User: The target is a STAS domain-containing protein from Alphaproteobacteria.

Target sequence: MSVRLDGPVIRLEGACRVEDAEPLLSFLQEEPGRVVDLSAAGGLHAAVVQVLLALRPPLAGPPGDPFTERWLAPLLAGPPPG

Starting antibody Fv, numbered sequentially along each chain: VH: QVQLQESGPGLVKPSETLSLTCTVSGFSSALYMYHWVRQAPGKGLEWLGVIFPGGLAEYNTPFTSRLTISVDTSKNQFSLKLSSVTAADTAVYYCARTDIYGNAHWGQGTLVTVSS VL: EIVLTQSPDFQSVTPKEKVTITCRASQSVYNDLHWYQQKPDQSPKLLIKHATTLMSGIPSRFSGSGSGTDFTLTINSLEAEDAATYYCQQDEGITETFGQGTKLEIK

Folding the sequences together gives this model.
């Protein structure tokens, strides 16, 4: 499973596929303060990206994926758009 | 029940910008993703790009220099602009919506002809 | 870029026979492979999502199988209304691709 709850931290591990989107959504809806750790994540399916963009959780760990590093992490770390 | 409808000029001159809008009726959600796909006459389907709510867009590689996809949430619309068009850009253009569960809904498509 | 190659490009088929269409991905797409049906002058219609999940309202004669790089769409007992072009499509990452299409005609 590429999405694992580890206490207050949700760890994304390896390639995160479409079936990971629902567990991620559920973990973040249960406790919106949970931190999402991207340090071990590989590529992210668009559904996983959409959950992150919709819920905007705090992030931990430097992302290894080029899309996450260039686009997603800066967008999530900055103030929400308008 | 969602409906998507493409709109815009059916004829565009070469070197000009092709501009289309997709109007989405029905319920909107932050968990939707919005796509443009085209199909040249007699040819297969070609994915152009996606826009996420909040405005992040990603494009098919051949189009990165010419294509902009944008969203106007106040009007439930998302748009396509393709610059510097040629006859090779003549196609039926479809808009589509997907969700995180893999469901997809498509517009009816609109033919755009690039001709002098 | 992930290339999807369908086989065959074209097939003429007798009603009530079984039809098999294949899609091969240039690299693993896991189960992020979907099948669409497109009839002339119509929008594509999603038949099967995630390789094997039949969409609501699609007849049970359609089925999908495979994972990774090799996928199959099967039509058990073809009907005349199934004459169409069929596309596979992948969305393993953010960017998507379609196969080149397989046209089915009725003999």
């Amino acid at each position: 499973m590429s999405v694992r709850l580890d206490g207050p931290v949700i760890r994304l591990e390896g390639a995160c596929r479409v079936e990971d989107a629902e567990p991620l959504l559920s973990f973040l809806q249960e406790e919106p303060g949970r931190v999402v750790d991207l340090s071990a994540a590989g590529g992210l399916h668009a559904a996983v990206v959409q959950v992150l963009l919709a819920l905007r959780p705090p992030l931990a760990g430097p992302p290894g994926d080029p899309f996450t590093e260039r686009w997603l992490a800066p967008l999530l770390a900055g103030p929400p758009p308008g | 029940q969602v409906q998507l409808q493409e709109s815009g000029p059916g004829l565009v001159k070469p070197s000009e910008t092709l501009s289309l809008t997709c109007t989405v009726s029905g319920f909107s959600s932050a968990l939707y993703m919005y796509h443009w796909v085209r199909q040249a006459p007699g040819k297969g389907l070609e994915w152009l790009g996606v826009i996420f709510p909040g405005g992040l867009a990603e494009y098919n590689t051949p189009f990165t220099s010419r294509l902009t996809i944008s969203v106007d949430t106040s009007k439930n619309q998302f748009s396509l602009k393709l610059s510097s068009v040629t006859a090779a850009d003549t196609a039926v253009y479809y808009c589509a919506r997907t969700d995180i569960y893999g469901n997809a809904h498509w517009g009816q498509g609109t033919l755009v002809t690039v001709s002098s | 870029e992930i290339v999807l190659t369908q086989s065959p490009d074209f097939q003429s088929v007798t009603p009530k026979e079984k039809v098999t269409i294949t899609c091969r991905a240039s690299q693993s797409v896991y189960n992020d492979l979907h099948w669409y049906q497109q009839k002339p002058d119509q929008s594509p219609k999603l038949l099967i999502k995630h390789a094997t999940t039949l969409m609501s309202g699609i007849p049970s004669r359609f089925s999908g199988s495979g994972s990774g790089t090799d996928f199959t769409l099967t039509i058990n007992s073809l009907e005349a209304e199934d004459a169409a072009t069929y596309y596979c499509q992948q969305d393993e990452g953010i960017t998507e691709t379609f196969g080149q299409g397989t046209k089915l005609e009725i003999k």

Reply: All structures and effects of sequence changes described here are computed predictions, not measurements.

User: Light-chain Asp32 grazes target Val18 and His45. Is the D32Y variant predicted to bind more strongly or more weakly than the start?

Reply: Much more weakly, so the start is retained. No reliable pose emerges, but the bulky ring may not fit here.

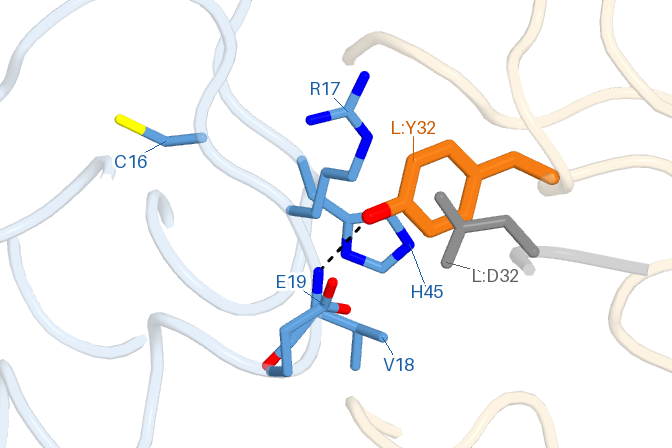
Light-chain D32Y, with the old side chain gray, the new one orange, and target residues including Val18 and His45 blue. Throughout, dashed lines are the polar contacts of just the one model drawn; the text counts only contacts that most of the models share.

User: Heavy-chain Ile100 contacts target Ala21, Ala47, Gln50 and Val51; light-chain Ile94 contacts target Ala46, Val49 and Phe67. Does I100L/I94L gain or lose affinity?

Reply: It loses predicted affinity and is dropped. Its pose is uncertain. Leucine is similarly hydrophobic but branches differently, so shape probably matters at one or both positions.

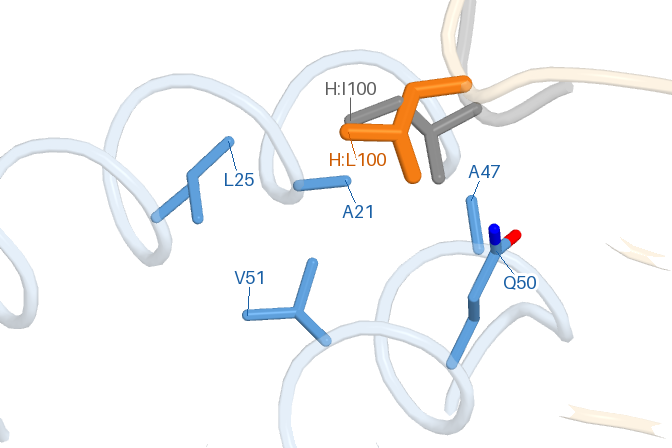
Heavy-chain I100L with target Ala21, Ala47, Gln50 and Val51.

User: Heavy-chain Gly54 makes no consistent contact. Does G54A improve recognition?

Reply: Yes, predicted recognition improves greatly, making this the best design so far. The added methyl rests against target Leu53, probably burying hydrophobic surface, and alanine may also steady the CDR-H2 loop.

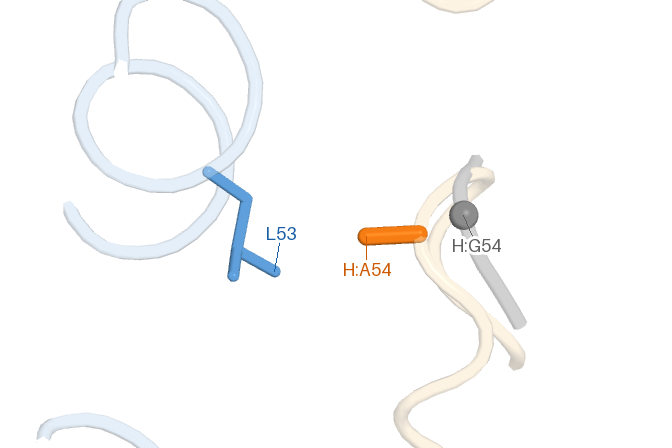
Heavy-chain G54A with target Leu53.

User: With G54A in place, light-chain Asp32 still skims target Val18 and His45. Does binding go down after D32M?

Reply: Yes, predicted binding falls sharply, so aspartate stays. The model cannot place this variant reliably. As with tyrosine, a larger, less polar side chain seems unwelcome.

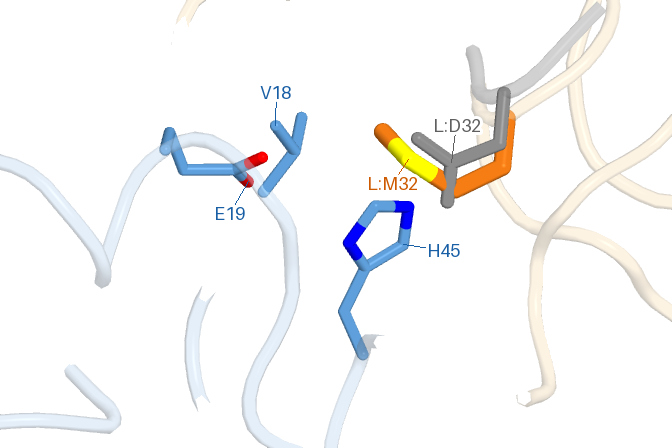
Light-chain D32M with target Val18, Glu19 and His45.

User: Light-chain Asp91 has a backbone hydrogen bond with target His45. Does D91Q weaken the interaction?

Reply: No, the modelled interaction tightens, and D91Q is carried forward. Glutamine keeps the bond and also lies against His45, while light-chain Asp32 settles onto target Val18. Removing a negative charge from the interface may be what helps.

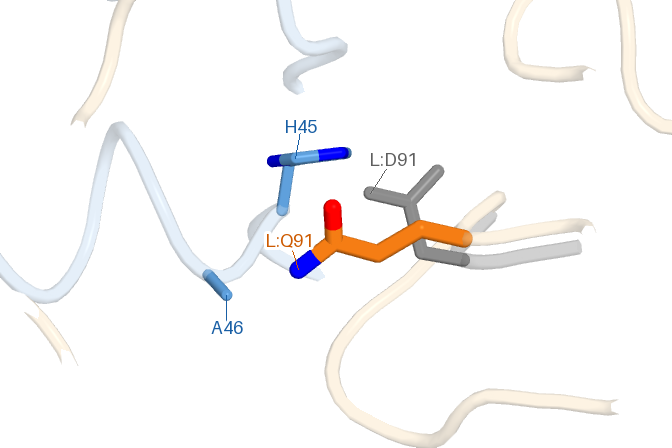
Light-chain D91Q with target His45 and Ala46.

User: Heavy-chain Ala30 brushes target Gln50 and Ala54. Is binding diminished in the A30R variant?

Reply: No, predicted binding is about the same, and alanine stays. A backbone hydrogen bond forms with target Gln50, but the long, charged side chain finds no evident partner.

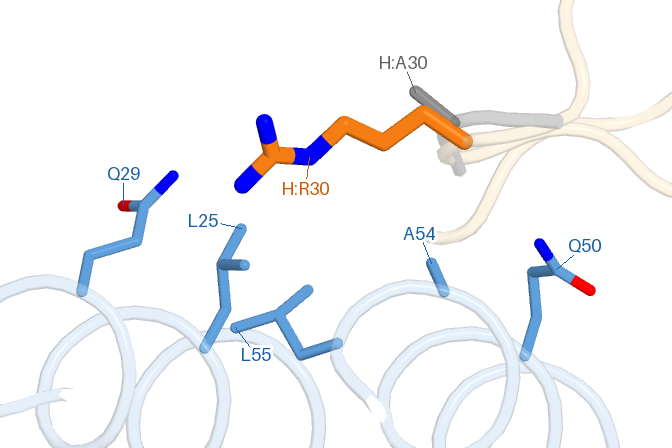
Heavy-chain A30R with target Gln29, Gln50 and Ala54.

User: Heavy-chain Pro53 rests on target Gln50, and light-chain Ile94 on target Ala46 and Phe67. Is P53S/I94V a stronger or weaker binder than the best design so far?

Reply: A weaker one in the prediction, so it is set aside. Serine hydrogen-bonds to target Gln50, but valine keeps only Ala46, and heavy-chain Met33 loses target Ala47. Lost hydrophobic contact may outweigh the new bonds, though neither replacement can be blamed alone.

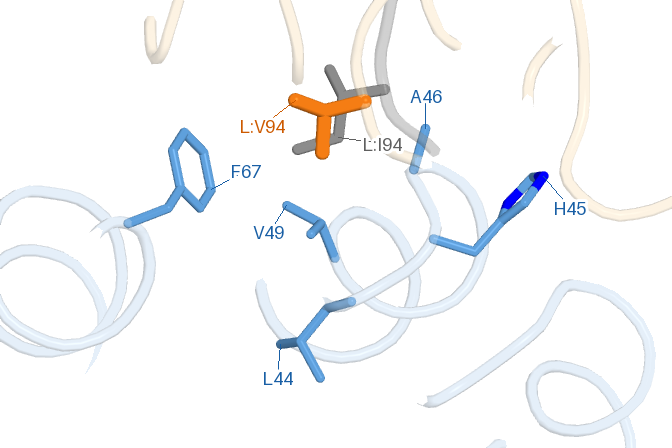
Light-chain I94V with target Ala46, Val49 and Phe67.

User: Heavy-chain Met33 touches target Ala46, Ala47 and Gln50; heavy-chain Ile100 touches target Ala47, Gln50 and Val51. Does M33T/I100M gain or lose affinity?

Reply: It loses a great deal of predicted affinity and is discarded. Threonine scarcely reaches target Gln50, and the new methionine shifts to target Ala21, Glu22 and Leu25. Heavy-chain Leu31 gains target Val51, while heavy-chain Tyr101 loses Glu22. Together, the replacements seem to loosen the center of the interface.

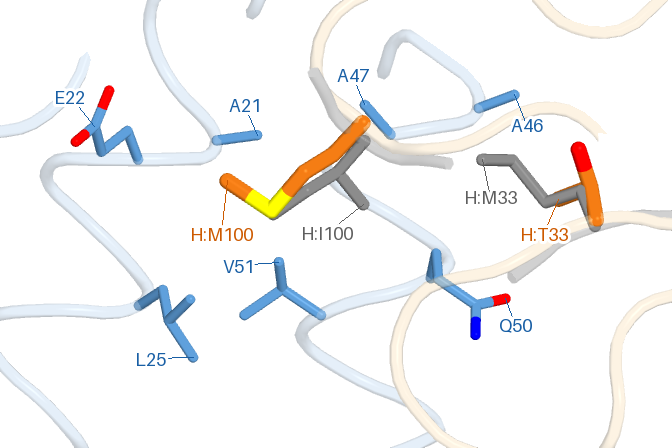
Heavy-chain M33T/I100M with target Ala21, Glu22, Leu25, Ala47 and Gln50.

User: Heavy-chain Ala30 lightly touches target Gln50 and Ala54, and heavy-chain Glu58 lies against target Phe67. Does A30I/E58M improve recognition?

Reply: Yes, predicted recognition improves, and both replacements are kept. Isoleucine makes a backbone hydrogen bond with target Gln50, and methionine holds Phe67, though heavy-chain Leu56 loses that ring. Methionine plausibly suits an aromatic neighbor better than charged glutamate does, but its contribution is not isolated.

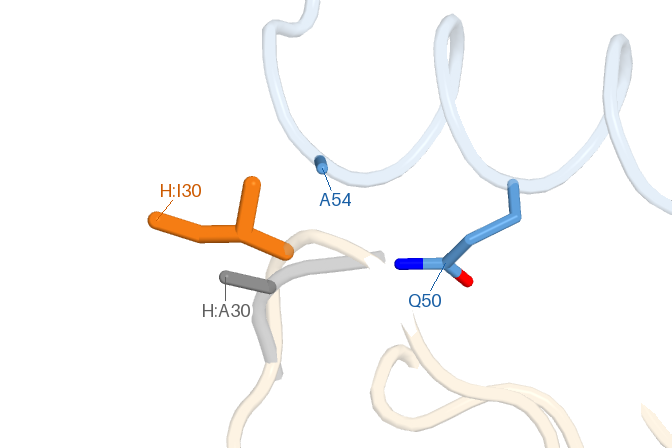
Heavy-chain A30I with target Gln50 and Ala54.

User: Heavy-chain Ala54 sits against target Leu53. Does binding go down after A54F?

Reply: Yes, predicted binding drops steeply, so alanine remains. Phenylalanine contacts target Leu53 and Ala54, and heavy-chain Ile30 also reaches the latter. However, target Gln50 loses its backbone hydrogen bond with heavy-chain Ser29 and its contact with heavy-chain Pro53. The ring probably displaces the neighboring loops.

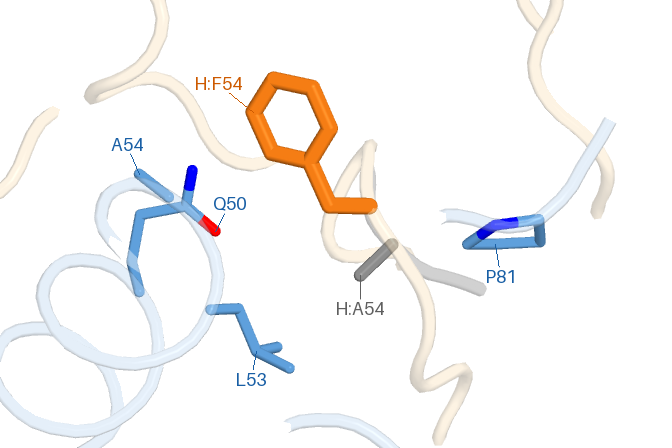
Heavy-chain A54F with target Gln50, Leu53 and Ala54.

User: Heavy-chain Tyr32 grazes target Gln50, while light-chain Gln91 lies against target His45 and shares a backbone hydrogen bond with it. Does Y32H/Q91S weaken the interaction?

Reply: No, the modelled interaction is essentially unaffected, and the pair is not adopted. The new histidine still grazes Gln50, and serine keeps only the bond. Heavy-chain Ile30 gains target Ala54, while heavy-chain Ile100 loses target Ala21. Being uncharged may matter more than length at light-chain 91.

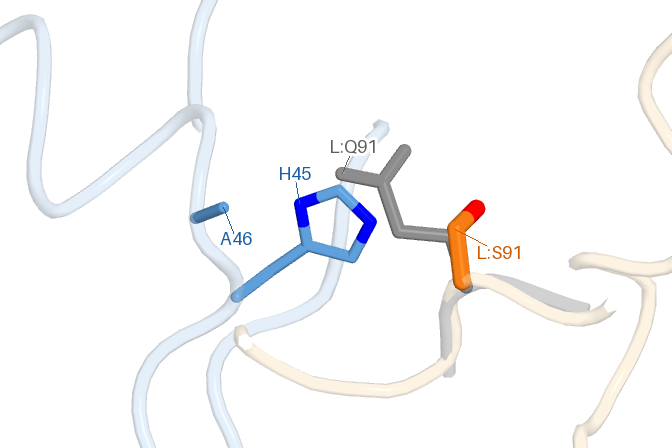
Light-chain Q91S with target His45 and Ala46.

User: Heavy-chain Ile30 has a backbone hydrogen bond with target Gln50, and light-chain Asp32 skims target Val18 and His45. Is binding diminished in I30L/D32G?

Reply: No, predicted binding holds level, leaving the best design so far unchanged. Leucine preserves the bond, and glycine makes no stable contact. The aspartate's marginal contacts appear dispensable.

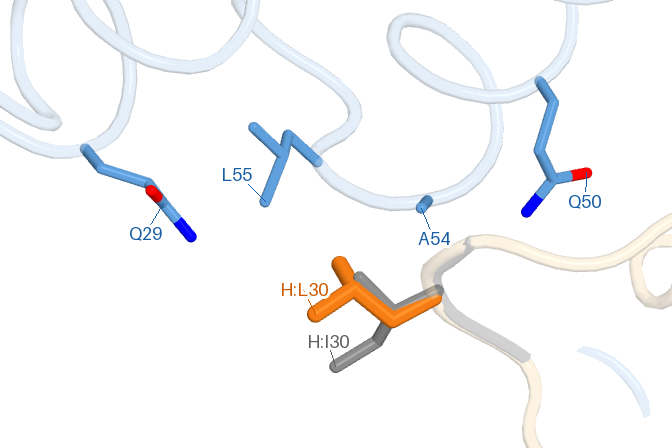
Heavy-chain I30L with target Gln50, Ala54 and Leu55.

User: Light-chain Glu92 only just reaches target His45. Is the E92D variant a stronger binder or a weaker one?

Reply: Neither; it is predicted to bind equivalently, and glutamate stays. The shorter aspartate has no lasting contact, and light-chain Gln91 no longer lies against target His45, suggesting that neither contact contributes much.

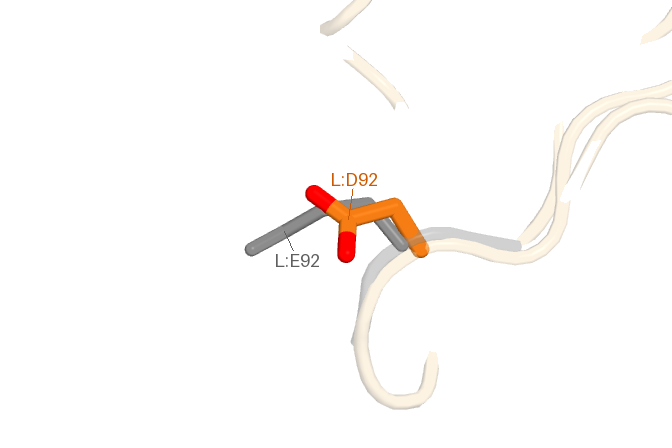
Light-chain E92D, with no target residue near enough to draw.

User: Heavy-chain Leu31 brushes target Leu25 and Gln50. Does L31I gain or lose affinity?

Reply: Neither; predicted affinity is conserved, and leucine is retained. Isoleucine brushes the same residues, probably too lightly for branching to matter.

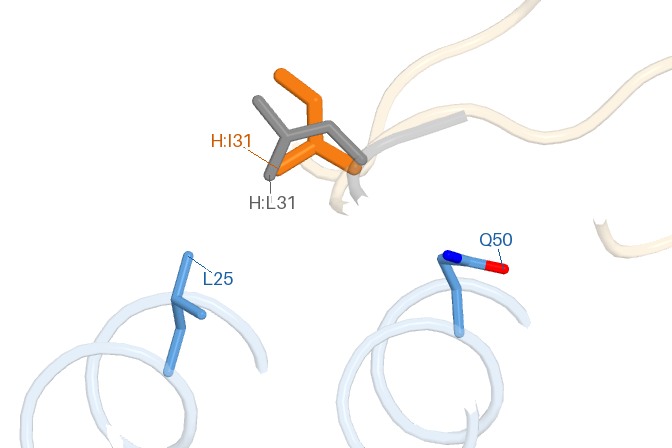
Heavy-chain L31I with target Leu25 and Gln50.

User: Heavy-chain Ile30 has its backbone bond with target Gln50, and heavy-chain Phe52 covers target Ala46, Val49, Gln50 and Leu53. Does I30F/F52L improve recognition?

Reply: No, predicted recognition worsens greatly, and neither replacement is kept. The new phenylalanine touches target Ala54 but loses the bond, while leucine reaches only target Val49 and Leu53. Heavy-chain Leu31 gains target Val51, and heavy-chain Met33 loses target Ala47. Losing the broad ring at 52, adding bulk at 30, or both could be responsible.

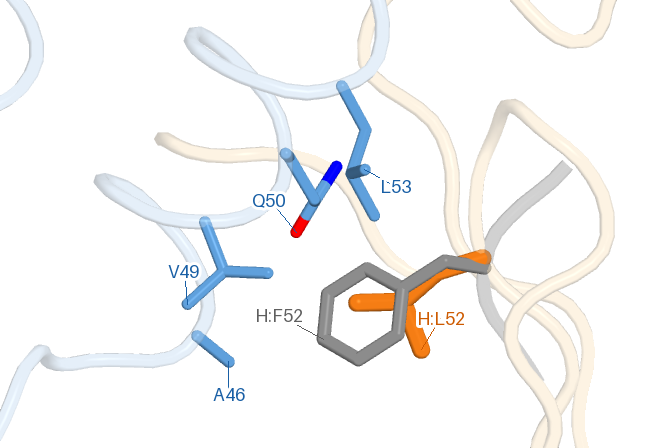
Heavy-chain F52L with target Ala46, Val49, Gln50 and Leu53.

User: Heavy-chain Ile100 nestles among target Ala21, Ala47, Gln50 and Val51. Does binding go down after I100W?

Reply: Yes, predicted binding falls markedly, so isoleucine stays. There is no dependable pose to explain this, but tryptophan is probably too large for the space.

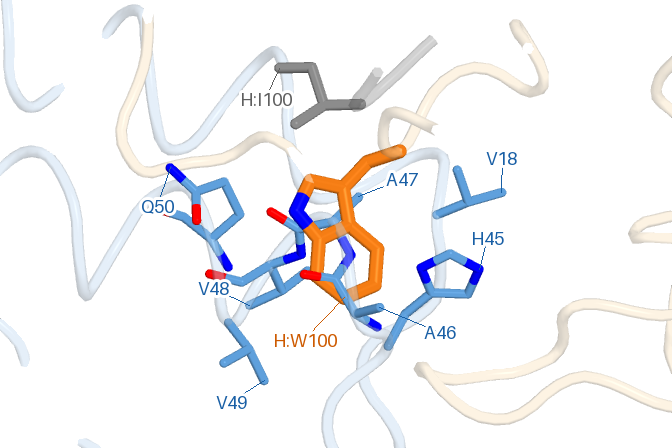
Heavy-chain I100W laid onto the earlier design's pose, with target Ala46, Ala47 and Gln50.

User: Which design is best overall, and what does this target want from a binder?

Reply: The best carries heavy-chain A30I/G54A/E58M and light-chain D91Q, and is predicted to bind far better than the start, with a confidently modelled interface.

Its sequence: VH: QVQLQESGPGLVKPSETLSLTCTVSGFSSILYMYHWVRQAPGKGLEWLGVIFPAGLAMYNTPFTSRLTISVDTSKNQFSLKLSSVTAADTAVYYCARTDIYGNAHWGQGTLVTVSS VL: EIVLTQSPDFQSVTPKEKVTITCRASQSVYNDLHWYQQKPDQSPKLLIKHATTLMSGIPSRFSGSGSGTDFTLTINSLEAEDAATYYCQQQEGITETFGQGTKLEIK

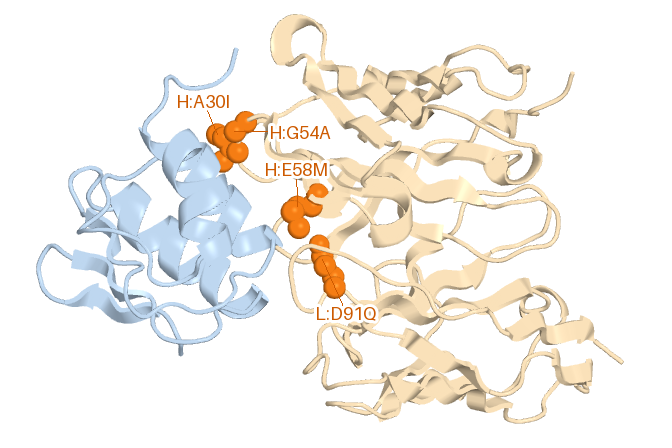
The final complex, target pale blue and binder pale orange, with side chains that differ from the start as orange spheres.

The predictions favor closely fitted hydrophobic side chains along the target helix from Ala46 to Leu53: heavy-chain Met33, Phe52, Pro53, Leu56 and Ile100, and light-chain Ile94. Support for these comes mostly from contacts and paired replacements. The clearest single preference is at heavy-chain 54, where alanine reaches target Leu53 and fares far better than glycine or phenylalanine.

Around that core, they favor an uncharged polar residue at light-chain 91 beside target His45, and heavy-chain Ile30 together with Met58, which meets target Phe67. Backbone hydrogen bonds link heavy-chain Ser29 and Ile30 to target Gln50, and light-chain Gln91 and Gly93 to target His45 and Ala46, respectively. Heavy-chain 31 and light-chain 92 tolerate conservative replacements.

The predictions argue against large side chains at light-chain 32 and heavy-chain 54, tryptophan at heavy-chain 100, and shortening or reshaping the hydrophobic core, even with chemically similar residues.